Nanobody substitutions against a Helicobacter DUF177 protein

The surface this nanobody covers is a patch of strands, loops and helix where hydrophobic side chains lie among acidic ones. It belongs to a DUF177 domain-containing protein from Helicobacter, and the sequence shown may be a single domain. All structures here are models, and all binding outcomes are predictions drawn from them rather than measurements.

Target: MQFEMRKIAFNAPKAFSLEHEGVVLEGEVVRVGAKLFRLEACLKGELMLICDTSGKEFKKSLDESLVLHISDGLWDTQSQSLDFDNLDVIESFNGFIDLSEILRSEVESIKLDYHYAD

Starting nanobody: DVQLVESGGGLVQPGGSLRLSCAASGRPLSRLTMGWFRQAPGKEREFVVAIGSGGRTKDAVSLEGRFTISRDNAKNTVYLQINSLRPEDTAVYYCASRDRFYDGSVLSPKDYHYWGQGTLVTVSS

Structure prediction before any mutation:
């Protein structure tokens, strides 16, 4: 699932819902600058993880709020607006917001965290 | 939980250089925004420099580029290179971290959720 950046307007959020490995990402994308977009979403579901102390598989419930920023091209923090001072902007160079890749990447990042079974 | 351990502080002469290290555990640097702050006696904690999970940096303009952050993802460690040391750089230096997508300012101590214990840098003639 991808959103074309040129079709996302100020004050006109574009809604989405998608699933990967039992994890649902559901929310909206809105344009907040000429080359900047804000994604607000919920990350919900269950993910199979490995307990870092026992080595055994377990299911972890997810219920998190997620706020991301995506730029159209290179994001230069030294020349940005005075009100936005974030170093962790997802840069896109093809004119699309790739929601499937965002969800896949977040799931993989969670898997790389240190986990303990409940 | 993220744990941060600073090292490399000590006594240096004006004009000297020093490299501080911050070893992170609990999460890879690819998931973290990392920052360096300092606190001189009787003053508030002050922003020095930060690095995002993707390697983008921002430094305090008042420090005139004398402070450079770097990282080694394989060692899960960030570094602070301090050059042209001045007596006014004497402070406890703190490493701090937050989730890479936390919606806050890299300049503000309140927007960092994990802190090291600090390492003392003393600059004296």
């Amino acid at each position: 699932m991808q959103f074309e950046m040129r079709k996302i307007a100020f004050n006109a959020p574009k809604a989405f819902s998608l699933e990967h490995e039992g994890v649902v990402l559901e929310g909206e994308v809105v344009r907040v600058g000429a080359k900047l977009f804000r994604l607000e979403a919920c990350l919900k579901g269950e993910l199979m993880l490995i307990c870092d102390t026992s080595g055994k598989e377990f299911k972890k419930s997810l219920d998190e709020s997620l706020v991301l920023h995506i730029s159209d091209g290179l994001w230069d923090t030294q020349s940005q607006s005075l009100d936005f001072d974030n170093l962790d902007v997802i840069e896109s160079f093809n004119g699309f917001i790739d929601l499937s890749e965002i969800l896949r990447s977040e799931v993989e990042s969670i898997k790389l965290d240190y986990h303990y079974a409940d | 939980d993220v744990q941060l351990v600073e090292s490399g502080g000590g006594l240096v002469q004006p004009g000297g250089s020093l490299r501080l290290s911050c070893a992170a555990s609990g999460r890879p640097l690819s998931r973290l925004t990392m920052g360096w702050f300092r606190q001189a006696p009787g003053k508030e904690r002050e922003f020095v420099v930060a690095i995002g999970s993707g390697g983008r940096t921002k430094d305090a303009v008042s420090l005139e580029g004398r402070f450079t952050i770097s990282r080694d993802n394989a060692k899960n460690t960030v570094y602070l290179q301090i050059n042209s040391l001045r007596p006014e750089d004497t402070a406890v230096y703190y490493c701090a971290s937050r989730d890479r997508f936390y919606d806050g300012s890299v300049l503000s101590p309140k927007d960092y959720h994990y802190w090291g214990q600090g390492t003392l840098v003393t600059v004296s003639s």

Numbering is sequential along each chain, not by an antibody scheme. At the outset, the binder's CDR1 loop meets the target's helix around Ser109, CDR2 lies against Trp75 and Leu87 to Glu91, and CDR3 reaches Val67, Leu68 and Glu106. The starting design is the first running best, and every substitution is in the binder.

1. How does G54K + D103Y fare? It is predicted to bind worse than the start. The binder's Asp103, in CDR3, has a salt bridge with target Arg38 and packs on Val67, while its Gly54, in CDR2, only grazes Asp88. Tyrosine cannot keep that charge pair, which may matter, but the candidate has no reliable pose in which to check.

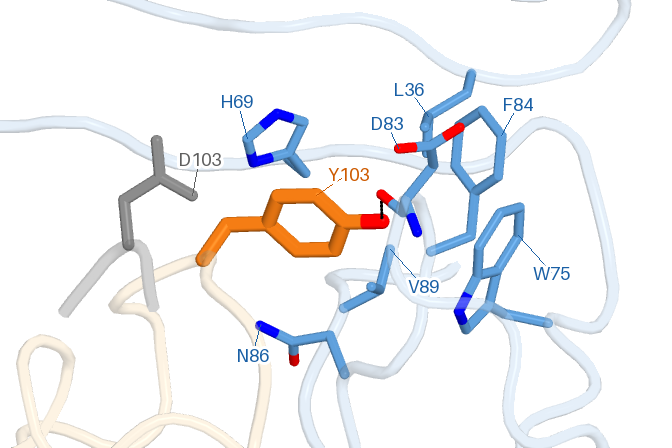
D103Y near target His69, Phe84 and Asn86, with the old side chain gray, the new one orange and target residues blue. These views use one predicted model apiece and draw its polar contacts as dashes; the text goes by what most predictions agree on, which may be fewer bonds.

2. What comes of R56Y + F101E? This candidate is inferior by the score, and its placement is uncertain. The binder's Arg56 pairs with target Glu91 and hydrogen bonds to the backbone of Trp75, Leu87 and Val89. Its Phe101 rests on target Leu68. Putting a carboxylate beside that leucine could be costly, as could losing the arginine's bonds.

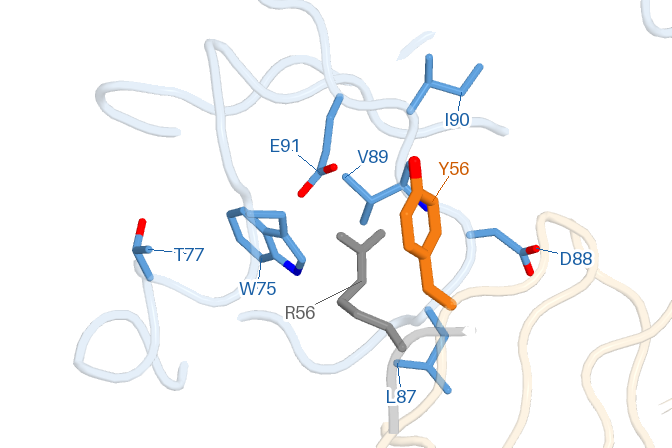
R56Y among target Trp75, Leu87, Val89 and Glu91.

3. What happens with I51L + G52P + F101Y? Binding is less likely, by the model, and no dependable pose emerges. The binder's Ile51 and Gly52 scarcely reach target Leu87, so the old contacts explain little. Proline might strain CDR2, or the hydroxyl added to Phe101 might sit poorly near target Leu68.

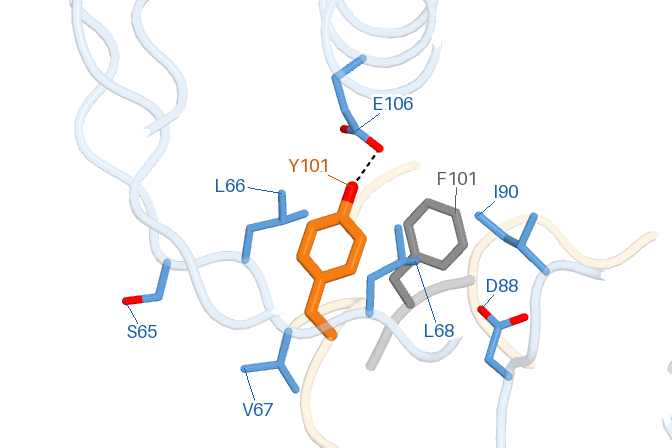
F101Y beside target Leu66, Val67, Leu68 and Asp88.

4. What does P28S + R56K + D103E do? The modelled interface improves greatly, making this the running best. In CDR1, Ser28 packs on target Asp113 and bonds to it through the backbone, where proline made only a glancing contact. The binder's Lys56 keeps the links to target Glu91 and the Trp75 backbone, and its longer Glu103 keeps the Arg38 salt bridge while also reaching His69. Binder Arg27 gains a salt bridge with Asp113 too. Firmer anchoring of CDR1 may contribute, though the three substitutions cannot be separated.

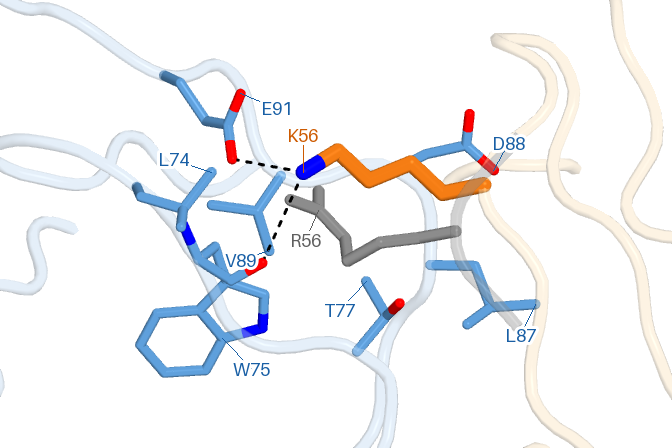
R56K with target Trp75, Thr77 and Glu91.

5. How does G54Y + L107E compare? It is predicted to bind better and becomes the running best. Binder Gly54 offered a backbone hydrogen bond to target Asp88, whereas tyrosine packs on Leu68, Ile90 and Glu106 and hydrogen bonds to that glutamate. In CDR1, Ser30 gains packing and a hydrogen bond to the backbone of target Ser109, although Arg27 and Arg31 each lose a salt bridge. The binder's Glu107 replaces a marginal contact with a like charge near target Asp85, so the tyrosine seems the likelier source of the gain.

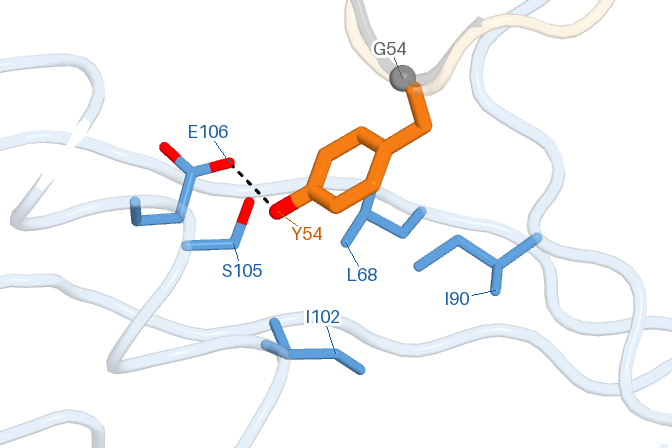
G54Y with target Leu68, Ile90 and Glu106, the old binder laid onto the new pose.

6. Where does Y54G + V106A lead? The modelled interface deteriorates sharply, and the running best stands. Glycine gives up the tyrosine's contacts with target Leu68, Ile90 and Glu106, while the binder's smaller Ala106 still packs on Leu87 and makes a backbone bond to Asp85. The pose shifts, and binder Ser30 loses target Ser109. This suggests that the ring helps seat the whole nanobody.

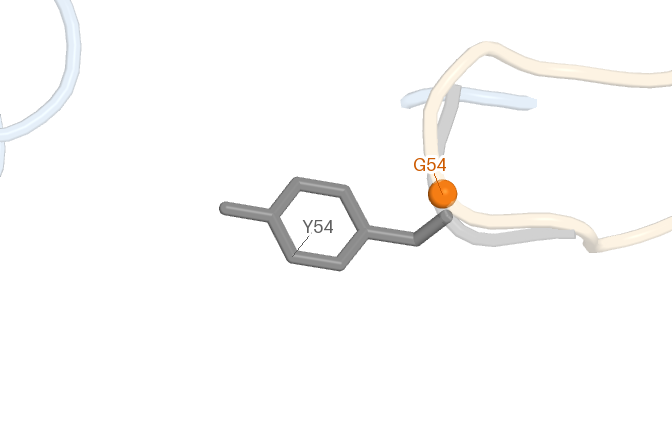
Y54G, with the old binder laid onto the new pose and no target residue close enough to draw.

7. What about Y54L + K56R? It is far inferior by the score. The binder's Leu54 lies against target Asp88 instead of Leu68 and Ile90, and has no hydroxyl for Glu106. Its Arg56 preserves the Glu91 salt bridge and the bond to Trp75. CDR1 regains salt bridges but loses packing on target Ser109 and Leu112. Hydrophobic character alone appears insufficient at position 54.

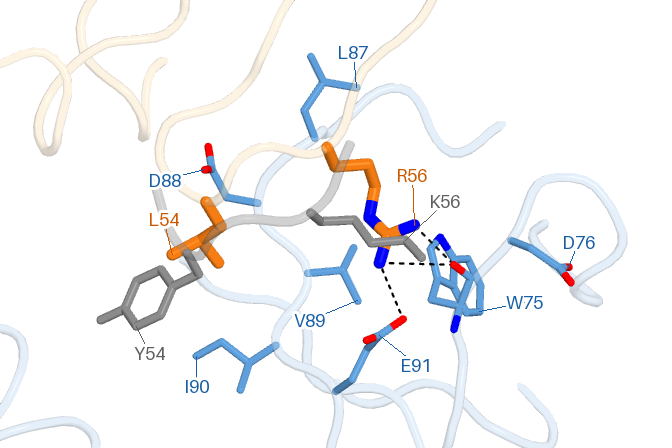
K56R and Y54L near target Trp75, Asp88, Ile90 and Glu91.

8. What is the effect of S30N + S53R? Predicted binding is much worse. Binder Asn30 still hydrogen bonds to target Ser109 and adds packing on Leu112. Binder Arg53 trades serine's hydrogen bond with Asp88 for packing there and a salt bridge with Glu106. Meanwhile, the binder's Tyr54 and Arg100 both lose their bonds to Glu106, so the new arginine may be displacing better-placed partners.

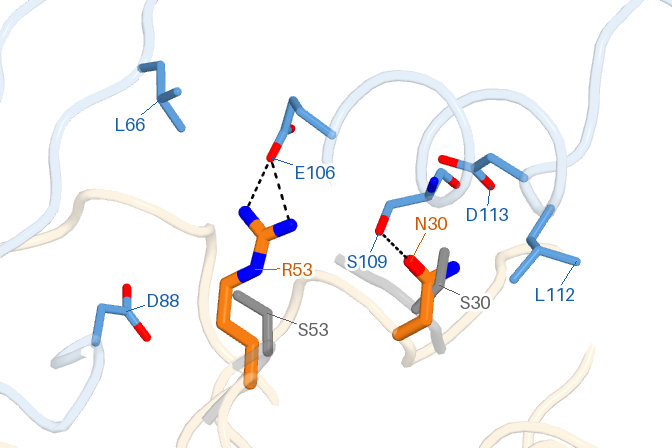
S30N and S53R with target Asp88, Glu106, Ser109 and Leu112.

9. How does R27T + R31M + S53A turn out? It is far less likely to bind, by the model, which cannot place it with confidence. In the running best, binder Arg31 pairs with target Glu64 and packs on Ser109 and Ile110, Ser53 bonds to Asp88, and Arg27 is peripheral. Methionine and alanine cannot make those polar links, a plausible cost on this acidic surface.

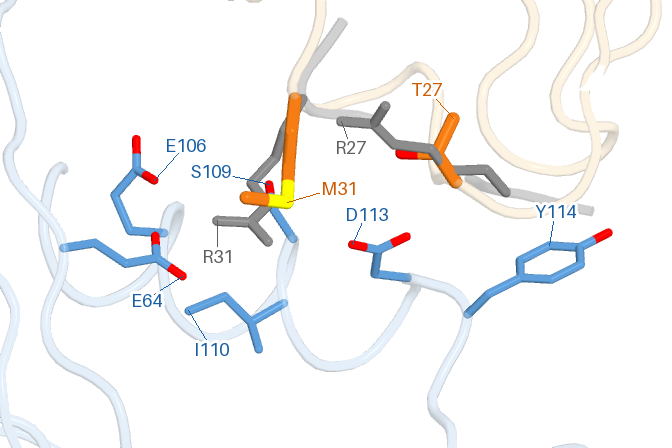
R31M and R27T near target Glu64, Ser109, Ile110 and Asp113.

10. What follows from R27L + G104Y? The candidate is inferior by the score. Both binder positions stay on the fringe, 27 near target Tyr114 and 104 near Asp85, so the new hydrophobic side chains find little to cover. Binder Ser28 loses its Leu112 packing and its bond to Asp113, but other contacts form, leaving the cause unclear.

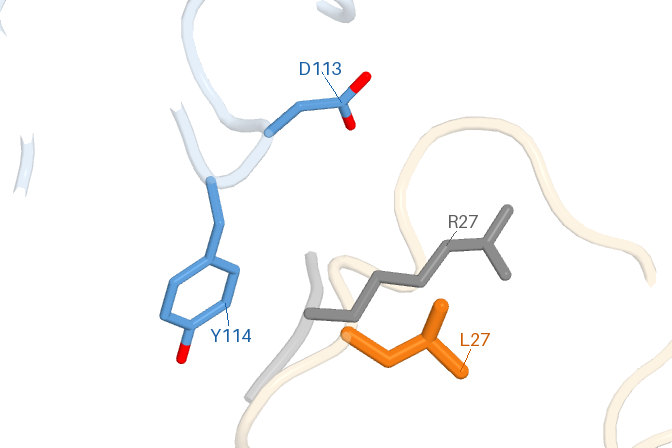
R27L beside target Asp113 and Tyr114.

11. What does K56I + D59R bring? The modelled interface improves, and both substitutions pass into the running best. Binder Ile56 gives up lysine's salt bridge and hydrogen bond, instead packing on target Trp75, Leu87, Val89 and Glu91. A branched hydrocarbon plausibly suits this largely nonpolar patch. Binder Arg59 keeps the same backbone bond to target Gln78, and its positive charge may help near an acidic target. The gain comes despite binder Ser53 losing its bond to Asp88.

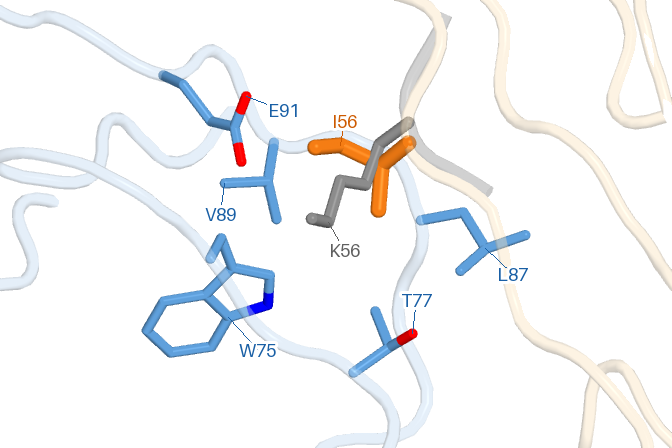
K56I among target Trp75, Leu87, Val89 and Glu91.

12. How does the model judge G52S + Y54T? The candidate is predicted to bind much worse. The binder's Ser52 and Thr54 hydrogen bond to the target backbone at Leu87 and Val89, respectively. However, the tyrosine's contacts with Leu68, Ile90 and Glu106 disappear, and CDR1 loses packing on Ser109 and Leu112. Threonine supplies a hydroxyl but apparently lacks the reach.

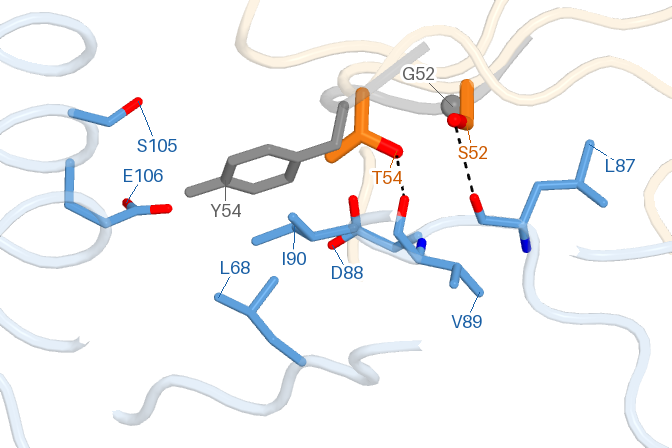
Y54T and G52S with target Leu68, Leu87, Val89 and Glu106.

13. What results from S28A + I51D? It is far inferior by the score, with no trustworthy pose. Binder Ser28 packs on target Leu112 and Asp113, and alanine could in principle keep its backbone bond. Binder Ile51 hardly meets the target, but this position usually points into the nanobody's core, where aspartate could unsettle CDR2. The contacts do not decide between the two.

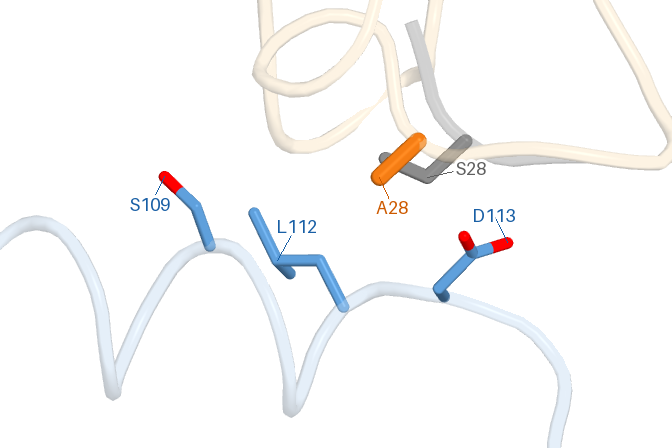
S28A near target Ser109, Leu112 and Asp113, the candidate laid onto the earlier design's pose.

14. How does R27K + Y54F + S105P perform? The modelled interface deteriorates greatly. Binder Lys27 is as peripheral as the arginine. Phe54 keeps a ring on target Leu68 and Ile90 but cannot hydrogen bond to Glu106, and binder Pro105 loses serine's bond to Asp85. CDR1 packing on Ser109 and Leu112 is lost again. The tyrosine hydroxyl may matter, although proline in CDR3 could also be responsible.

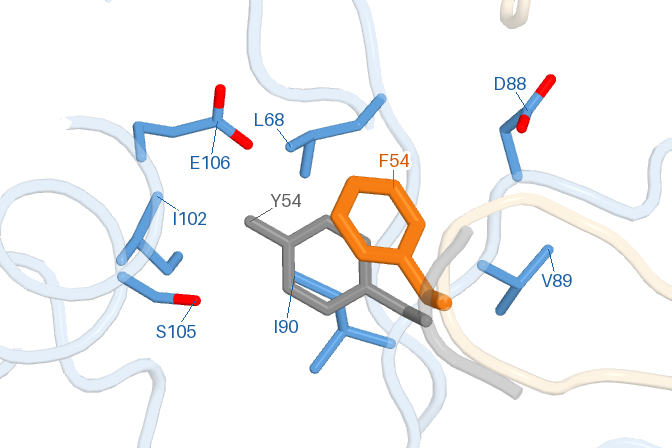
Y54F with target Leu68, Ile90 and Glu106.

15. What does Y54R + S105T + V106D yield? Binding is far less likely, by the model. Binder Arg54 pairs with target Glu106, bonds to the target's Ser105 and packs on Ile90, but leaves Leu68. In CDR3, Thr105 has no steady contact, and Asp106 brings a like charge near target Asp85. The pose shifts and CDR1 loses packing, so the new salt bridge seems unable to offset the losses.

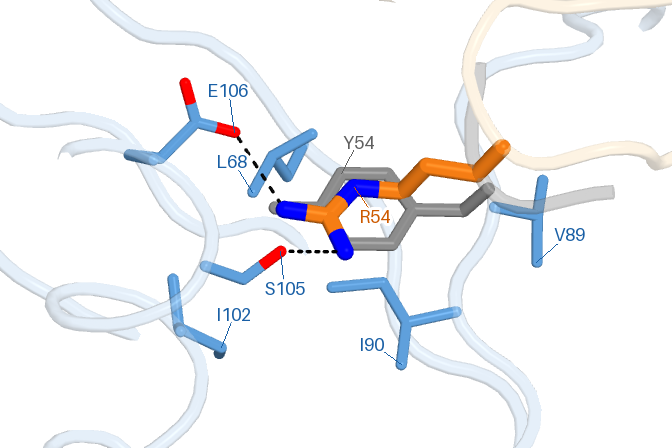
Y54R with target Leu68, Ile90, Ser105 and Glu106.

The best design overall is candidate 11, which carries P28S + G54Y + R56I + D59R + D103E + L107E relative to the start. It is predicted to bind far better than the starting nanobody, and its interface is modelled with confidence.

Final nanobody: DVQLVESGGGLVQPGGSLRLSCAASGRSLSRLTMGWFRQAPGKEREFVVAIGSYGITKRAVSLEGRFTISRDNAKNTVYLQINSLRPEDTAVYYCASRDRFYEGSVESPKDYHYWGQGTLVTVSS

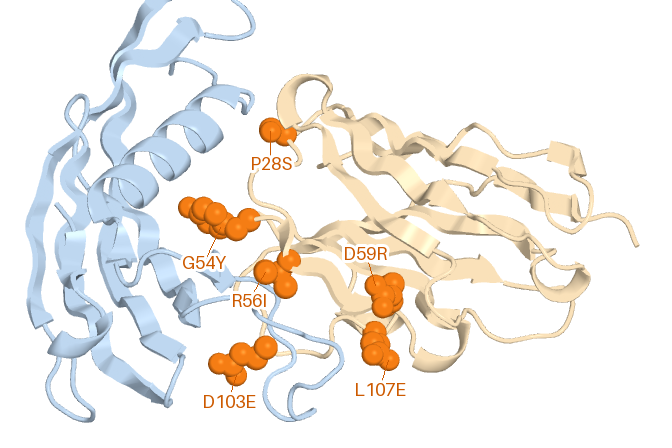
The final complex, with the target pale blue, the binder pale orange and side chains that differ from the start as orange spheres.

The predictions favor a binder that covers the target's hydrophobic patches while satisfying the acids around them. The clearest preference is tyrosine at binder position 54, with its ring on target Leu68 and Ile90 and its hydroxyl reaching Glu106. Every candidate that replaces it falls sharply, though each also carries other substitutions. Binder position 56 appears suited to isoleucine against target Trp75, Leu87 and Val89, and the binder's Phe101 covers the strand from Leu66 to Leu68.

Around this core, the models favor the binder's small Ser28 and Ser30 against target Ser109, Leu112 and Asp113. Positive side chains at binder positions 31, 58 and 100 pair with target Glu64, Asp85 and Glu106, respectively, while the binder's Ser105 and Val106 hold the loop at Asp85 and Leu87. Glu103 and Glu107 are carried along without evidence of individual benefit. The predictions argue, tentatively, against crowding target Glu106 with arginine at binder position 53, stripping the charge from 31, altering 51 and 52, or adding hydrophobic groups at the fringe. Above all, they disfavor gaining a hydrogen bond or salt bridge at the expense of the packing made by the binder's Tyr54 and CDR1.